User: The target is bacterial large ribosomal subunit protein uL22: MLSVARARFLRITPRKLRVVADLVRGRTVAQAIVILDHTPKHGSAVLKKILKSAQTSAQIKDPAAKPEELRIATLTVDGGPVLKRWMPRAHGRATPIIKRTAHAVVELEKESAPEPKARIAK
The starting binder is a nanobody: QVQLVESGGGLVQAGGSLRLSCAASRSIFILYDMGWYRQAPGKQRELVADIRFSGSADYADSVKGRFTIARDNAKNTAYLQMNSLKPEDTAVYYCNADPLLRNLKDLWGQGTQVTVSS

Predicted complex (target, then binder):
């Protein structure tokens, strides 16, 4: 693998993050960014930041690497710790709040030269 | 459903020029790589040129230097400028939209006839 980016304790549920992860798994970074820019969900912004971090790490190792040449080889979303908070109420009382978190791992690899489209369309 | 509407075909003398247009519905054009294919009578449909969502373009060897593919994402339209036309370029030209999303199928236009006379 050319680069790995890990994001922990993301303030988004794993289910919500997986919805957008499934759209871009296996895509190039260039394709993924366009897909995420046109997907109006909170998880899209979260995942785009993680992908850009992985792209930056890949370009440090290979400065000539273009987003079109970087494939998302691995994209995993795991559940993180559940955070419990208390919402203040009147008269000194509090209501428990459950905040789910997620962890994500993105591995990029440099794709071989892009395969040309088939010369004959079906 | 997204549909592709081709225009700009016709009859032209050898050495002439034509510009093909392929207009898509306004919803999701940027999520497609666009291409032009052609099919001459008795031959298989072949790729002429494609332009990716990024603007990067590729051409068949037989048209390099004569044809130029472009896209205008604001107008949801792809163009094929065909210069120095030859009788061998005579074919039905089809616009293709190849989706970035895996659950979508390619979209095809109905085709536009280009005829190059001697």
């Amino acid at each position: 693998m050319l680069s790995v980016a890990r994001a922990r304790f993301l303030r988004i549920t794993p289910r919500k993050l997986r919805v957008v992860a499934d759209l871009v798994r296996g895509r190039t970074v260039a394709q993924a960014i366009v897909i995420l820019d046109h997907t109006p969900k909170h998880g899209s912004a979260v995942l785009k930041k993680i992908l850009k971090s992985a792209q930056t790490s890949a370009q440090i190792k290979d400065p000539a690497a273009k987003p079109e040449e970087l494939r998302i080889a691995t994209l995993t979303v795991d559940g993180g710790p559940v955070l419990k908070r208390w919402m203040p109420r009147a008269h000194g009382r509090a209501t428990p709040i459950i905040k789910r978190t997620a962890h994500a791992v993105v591995e990029l690899e440099k794709e071989s030269a892009p395969e040309p489209k088939a010369r004959i369309a079906k | 459903q997204v549909q592709l509407v081709e225009s700009g075909g016709g009859l032209v003398q050898a050495g002439g020029s034509l510009r093909l247009s392929c207009a898509a519905s306004r919803s999701i054009f940027i999520l497609y790589d666009m291409g032009w294919y052609r099919q001459a009578p008795g031959k298989q449909r072949e790729l002429v040129a494609d332009i990716r969502f990024s603007g990067s373009a590729d051409y068949a060897d037989s048209v390099k230097g004569r044809f130029t593919i472009a896209r205008d994402n604001a107008k949801n339209t792809a163009y094929l400028q065909m210069n120095s036309l030859k009788p061998e370029d005579t074919a039905v030209y089809y616009c293709n939209a190849d989706p970035l999303l895996r659950n979508l199928k390619d979209l095809w236009g109905q085709g536009t006839q280009v005829t190059v006379s001697s």
Where do they meet?

Reply: Numbering each chain sequentially, the binder's I30 and L31 in CDR1, F53 in CDR2, and L100 and L101 in CDR3 cover a helical patch formed by the target's A30, Q31, V34, I35 and H38. Binder R102 reaches a target loop at R25 and R27. Along the target's C-terminal tail, K117 meets binder D50 and forms a salt bridge with binder D98, while R119 lies against binder L47. All structures and binding outcomes here are computational estimates, and none has been measured.

User: What does L101P do in the binder's CDR3?

Reply: It is predicted to strengthen binding. Proline keeps leucine's contact with target I35, while binder R102 and N103 now reach target L23, R102 through a hydrogen bond between backbones. Proline restricts backbone rotation, so it may hold the loop in a shape that suits this surface. This mutant becomes the working design.

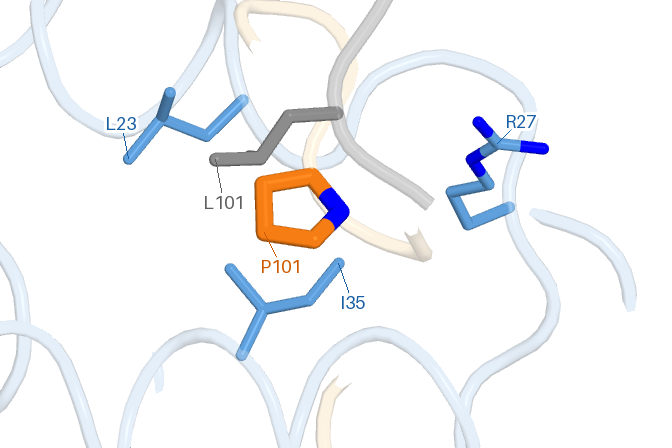
L101P beside target L23, R27 and I35, with the old side chain in gray, the new one in orange and target residues in blue. These views use one predicted model apiece and draw its polar contacts as dashes; the text follows the consensus of the predictions, so the two can differ.

User: And F53Y in CDR2?

Reply: Predicted affinity rises, and the change is kept. The ring still rests against target Q31 and V34 but leaves A30, and elsewhere binder R45 meets target A121. Tyrosine's hydroxyl may suit the surroundings of polar Q31, though the contacts give no clear explanation.

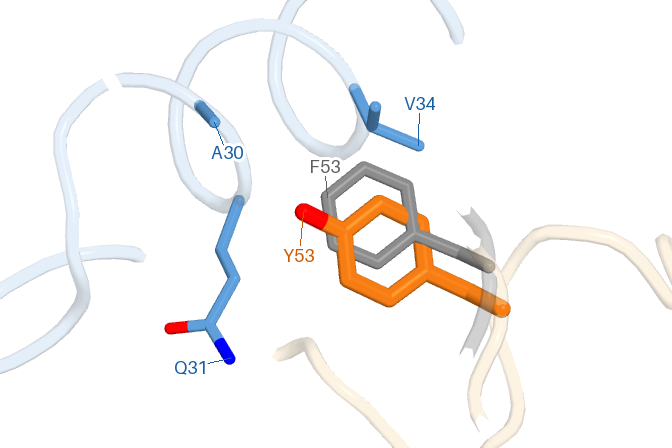
F53Y with target A30, Q31 and V34.

User: What about P101A?

Reply: Predicted affinity falls sharply. Where proline sits against target I35, alanine only grazes L23, R27 and I35. Binder R102 also loses its backbone hydrogen bond to target L23 and its packing against L23 and R27, which suggests that proline positions its neighbor. P101 stays.

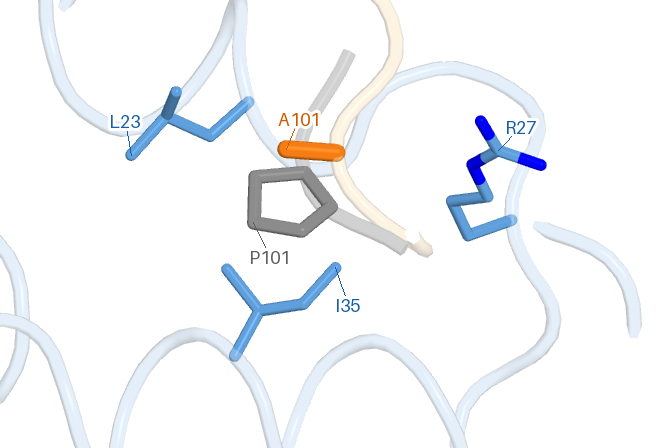
P101A with target L23, R27 and I35.

User: How does K105E, further along CDR3, fare?

Reply: It is predicted to be harmful, so K105 remains. Neither side chain has a lasting contact with the target. Binder P99 gains a backbone hydrogen bond to target R27, and binder I28 loses touch with target H38. Reversing the charge may shift the loops, but the cause is unclear.

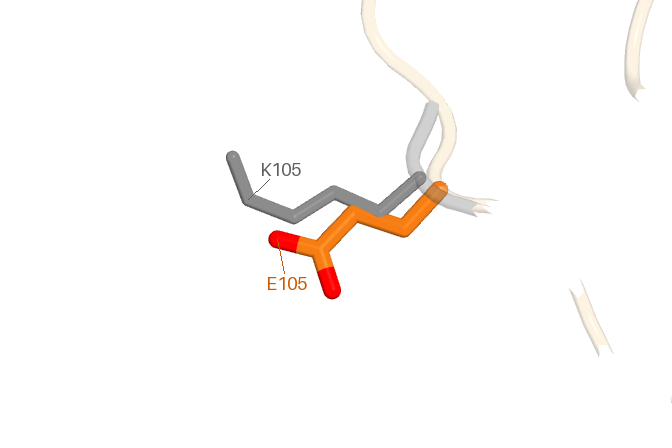
K105E, with no target residue near enough to draw.

User: Suppose Y53E/P101G are combined?

Reply: The pair is predicted to weaken binding greatly and is dropped. No reliable complex emerges, so the new contacts are unknown. Glutamate replaces the ring against target Q31 and V34 with a charge, and glycine replaces the proline against I35 with a flexible backbone. Either or both could be responsible.

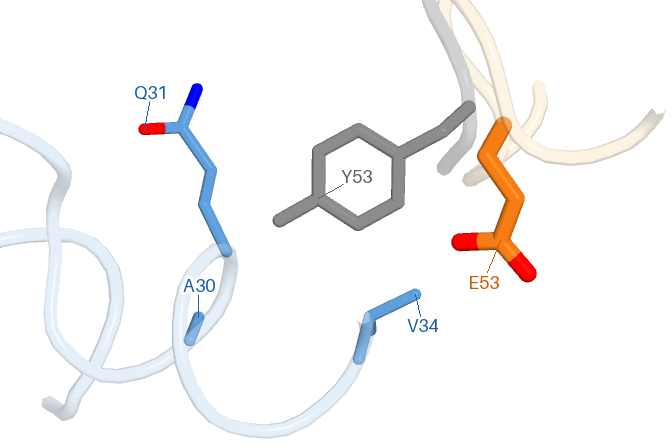
Y53E overlaid on the earlier pose, with target A30, Q31 and V34.

User: What happens with P101F?

Reply: Predicted affinity drops steeply, and the binder cannot be placed with confidence. Phenylalanine is hydrophobic, like target I35, but it may be too bulky here and lacks proline's backbone restraint. The working design stands.

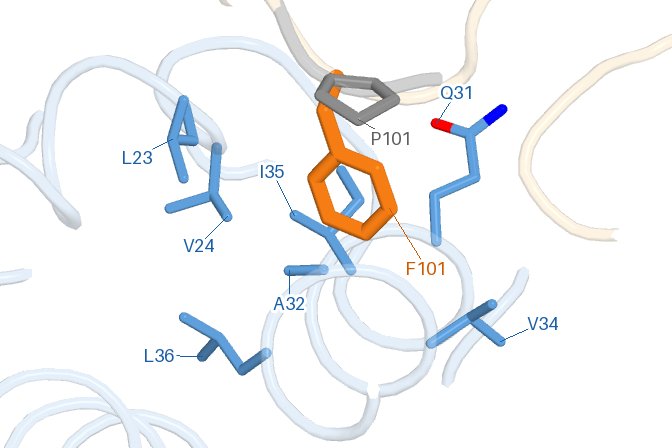
P101F overlaid on the earlier pose, with nearby target residues including L23, V34 and I35.

User: And L104K in CDR3?

Reply: This is predicted to be very harmful, and L104 is retained. The leucine has no persistent target contact, and the mutant has no dependable pose, so contacts do not explain the loss. Leucine may support the loop's shape, or an added positive charge may be unwelcome near such a basic site.

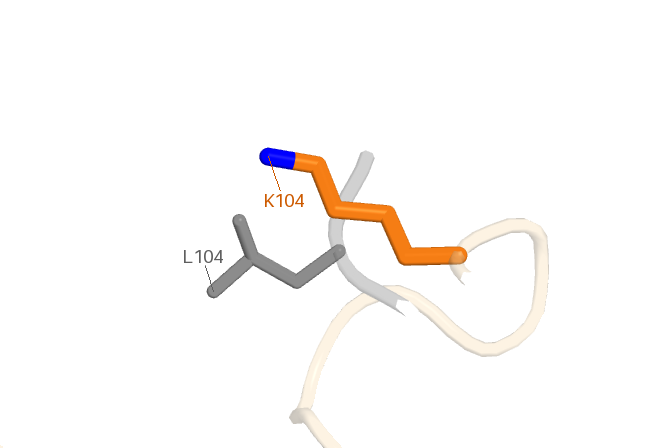
L104K overlaid on the earlier pose, with no target residue close enough to show.

User: How about P101I?

Reply: It is predicted to weaken binding severely, leaving the pose uncertain. Isoleucine could in principle offer target I35 a nonpolar partner, as proline does, so hydrophobicity alone seems insufficient. Proline's compact ring and backbone geometry probably matter, and it stays.

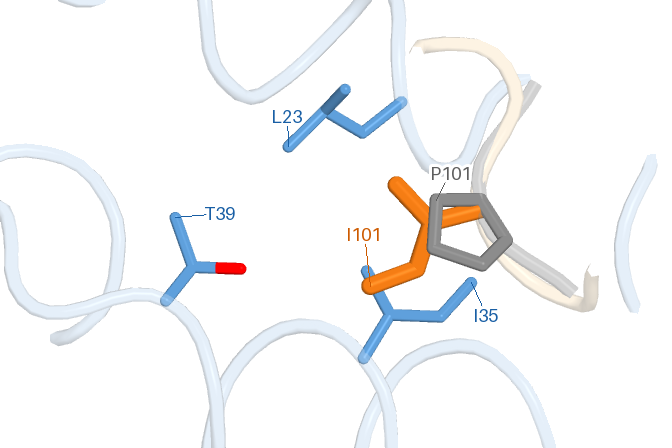
P101I overlaid on the earlier pose, with target L23, I35 and T39.

User: What does L100R do next door?

Reply: Predicted affinity falls a long way, and no trustworthy arrangement is found. Binder L100 nestles against target V34 and I35, with its backbone hydrogen-bonded to R27. Arginine would bring a positive charge onto that nonpolar patch and close to another arginine, a likely mismatch. Leucine remains.

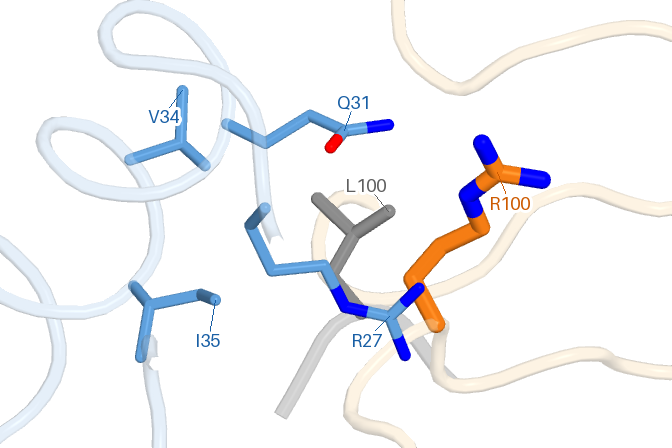
L100R overlaid on the earlier pose, with target R27, Q31, V34 and I35.

User: What about S56M/A57T in CDR2?

Reply: Together they are predicted to be helpful, and both enter the working design. Neither original residue holds a contact. Methionine now reaches target P114, while threonine stays off the interface. Binder D33 also gains packing and a salt bridge with target K117, and binder R52 hydrogen-bonds to the backbone of target E115. A closer hold on the tail may explain the gain, but neither change can be credited separately.

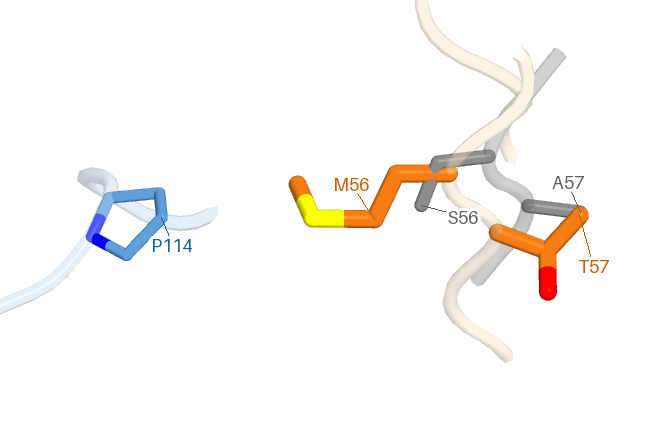
S56M/A57T with target P114.

User: And G35V in CDR1 with N103G in CDR3?

Reply: G35V/N103G is predicted to strengthen binding, and both are carried forward. Binder V35 touches target K117, which glycine does not, perhaps cushioning the hydrocarbon part of the lysine. Binder Y37 gains a hydrogen bond to the backbone of target A118, while position 103 gives up its contact with target L23. Each change's share is unknown.

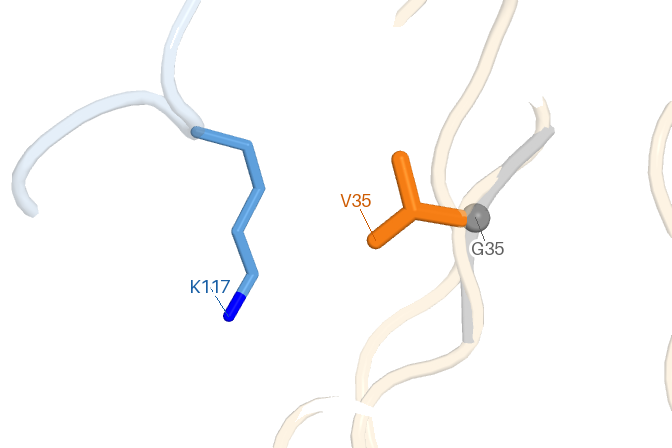
G35V with target K117.

User: What comes of I30V/D106E?

Reply: The pair is predicted to be harmless, with no clear gain, so it is not adopted. In CDR1, the shorter valine keeps target H38 but no longer reaches V34. In CDR3, neither acid at position 106 engages the target consistently.

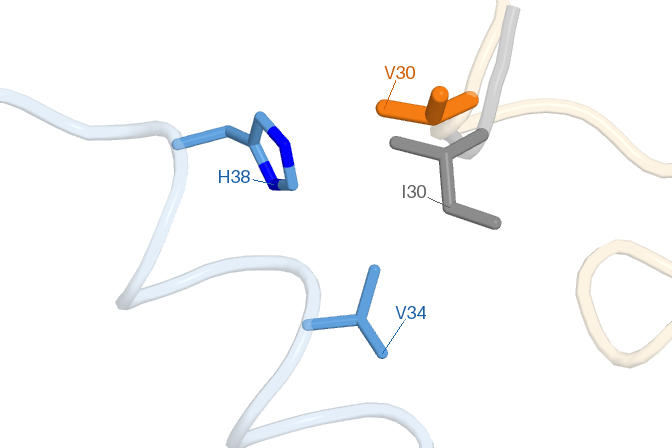
I30V with target V34 and H38.

User: And I30V alone?

Reply: Predicted affinity is about the same. Again target H38 is kept and V34 is lost, so this position's contact with V34 appears dispensable. The working design keeps I30.

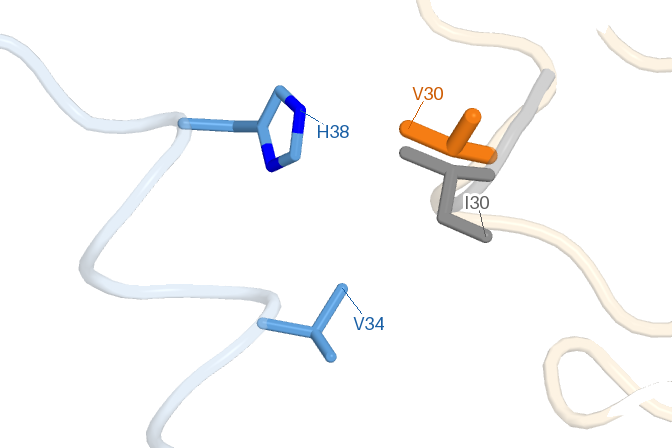
I30V on its own, with target V34 and H38.

User: What if the mutant is I30V/P101A?

Reply: It is predicted to be very harmful and is set aside. Binder V30 keeps only target H38. Alanine still touches target L23 and I35, as proline does in the working design, but binder R102 loses its packing and backbone hydrogen bond with L23, and binder L100 leaves target Q31. Since I30V alone is neutral, P101A is the likely cause.

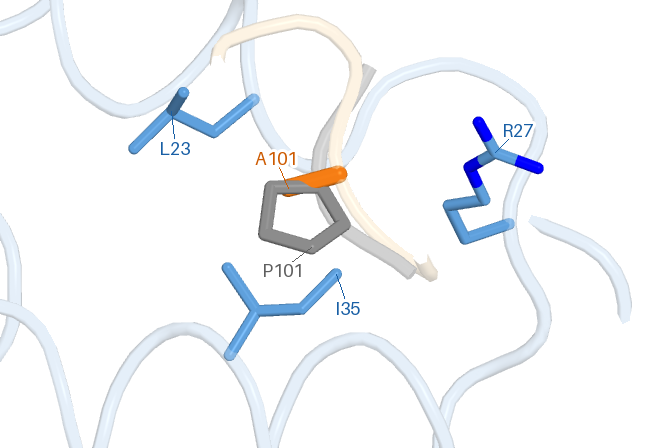
P101A in the double mutant, with target L23, R27 and I35.

User: How does P101A alone fare in the present working design?

Reply: Predicted affinity again falls sharply. Alanine loses target L23 and I35 and just brushes R27, while binder L100 slips off target V34. As in the other alanine mutants, binder R102 loses its hold on target L23, supporting the idea that proline organizes the loop. P101 stays.

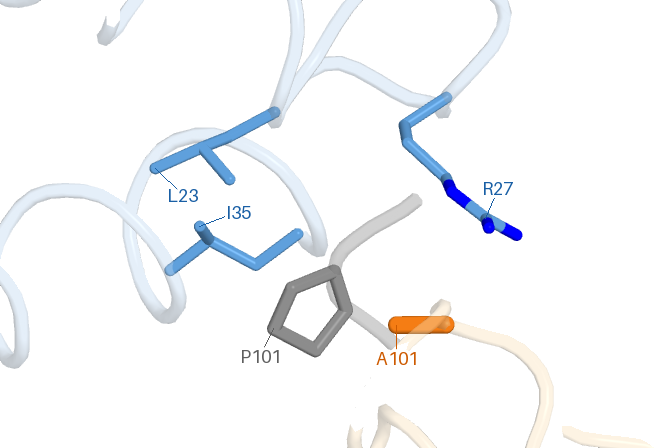
P101A on its own, with target L23, R27 and I35.

User: What about L31Y in CDR1?

Reply: It is predicted to weaken binding greatly, so L31 remains. Leucine lies against target V34, I35 and H38. Tyrosine keeps the H38 packing and hydrogen-bonds to the backbone of I35, H38 and T39, as well as to the T39 side chain. However, it gives up the packing with V34 and I35, while binder I30 loses target V34 and binder L100 loses target Q31. The new hydrogen bonds apparently cannot repay the disrupted nonpolar fit.

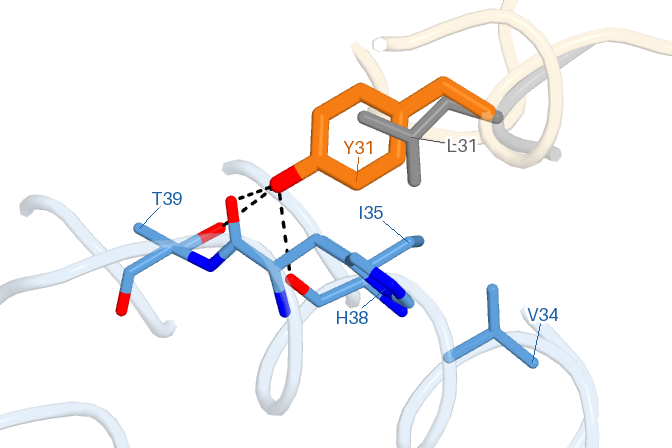
L31Y with target V34, I35, H38 and T39.

User: And L31M/R52S?

Reply: Predicted affinity drops heavily, with no credible pose, and neither change is kept. Methionine may fit the target helix less well than leucine. Serine is probably too short to replace binder R52, which bonds to the backbone of target E115 and lies along K117 despite their like charges. The two effects cannot be separated.

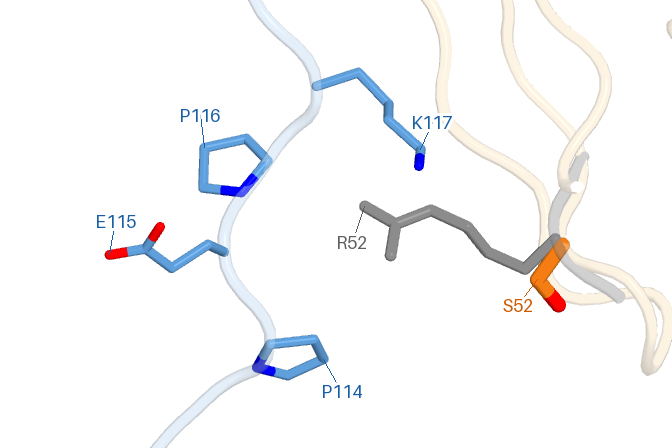
R52S overlaid on the earlier pose, with target P114, E115, P116 and K117.

User: What does Y53R/D98S do?

Reply: This pair is predicted to be strongly harmful and is discarded. The mutant's placement is uncertain. In the working design, Y53 covers target Q31 and V34 and hydrogen-bonds to the Q31 backbone, while D98 forms a salt bridge with target K117. Losing the ring, losing the acid or making the binder more positive could each contribute.

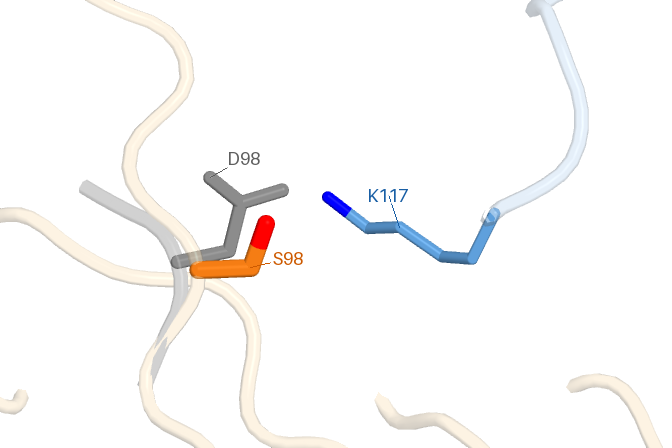
D98S overlaid on the earlier pose, with target K117.

User: And Y53L/L100M?

Reply: It is predicted to weaken binding severely, again without a reliable complex, so the working design is unchanged. Binder Y53 and L100 both contact target Q31 and V34, and L100 also meets I35. Both replacements are hydrophobic, which suggests that shape or the tyrosine's hydrogen bonding matters too, though neither change can be singled out.

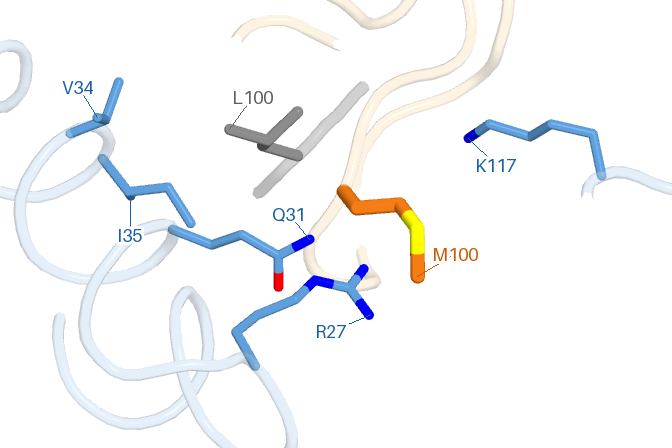
L100M overlaid on the earlier pose, with target R27, Q31, V34, I35 and K117.

User: Which design is best overall?

Reply: The one carrying G35V/F53Y/S56M/A57T/L101P/N103G, which has a confidently modelled interface and is predicted to bind far more strongly than the start.

Its sequence is: QVQLVESGGGLVQAGGSLRLSCAASRSIFILYDMVWYRQAPGKQRELVADIRYSGMTDYADSVKGRFTIARDNAKNTAYLQMNSLKPEDTAVYYCNADPLPRGLKDLWGQGTQVTVSS

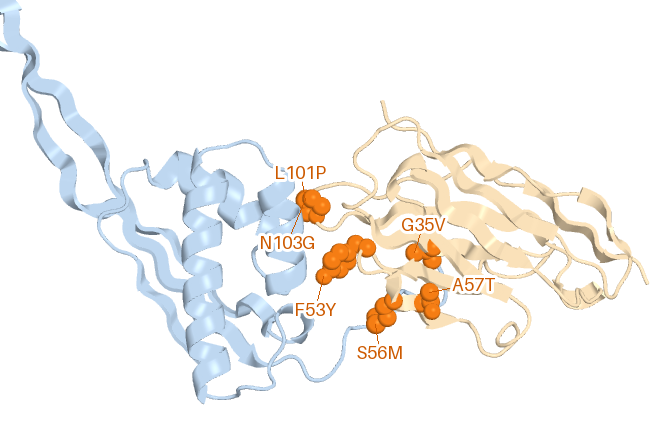
The whole final complex, with the target in pale blue, the binder in pale orange and side chains that differ from the start as orange spheres.

User: So what does this target want from a binder?

Reply: Against the helical patch of target Q31, V34, I35 and H38, the predictions favor leucine at binder positions 31 and 100, tyrosine at 53, and either isoleucine or valine at 30. Their clearest preference is proline at 101, which meets target L23 and I35 and appears to position binder R102 against target L23, R25 and R27.

At the tail, the favored design surrounds target K117 with acidic D33, D50 and D98, nonpolar V35 and the long side chain of R52. Binder R52, Y37 and L47 hydrogen-bond to the backbone of target E115, A118 and R119 respectively, while framework Q44 and W108 contact target I120 and A121. These roles are inferred from the modelled structure and from combined changes. Binder M56 no longer holds target P114 in the final model, so that contact looks less essential.

The predictions argue against replacing P101, putting arginine at 100, or trading the nonpolar fit at 31 for tyrosine's hydrogen bonds. They also favor leaving binder L104 and K105 in place, even though neither has a lasting contact with the target.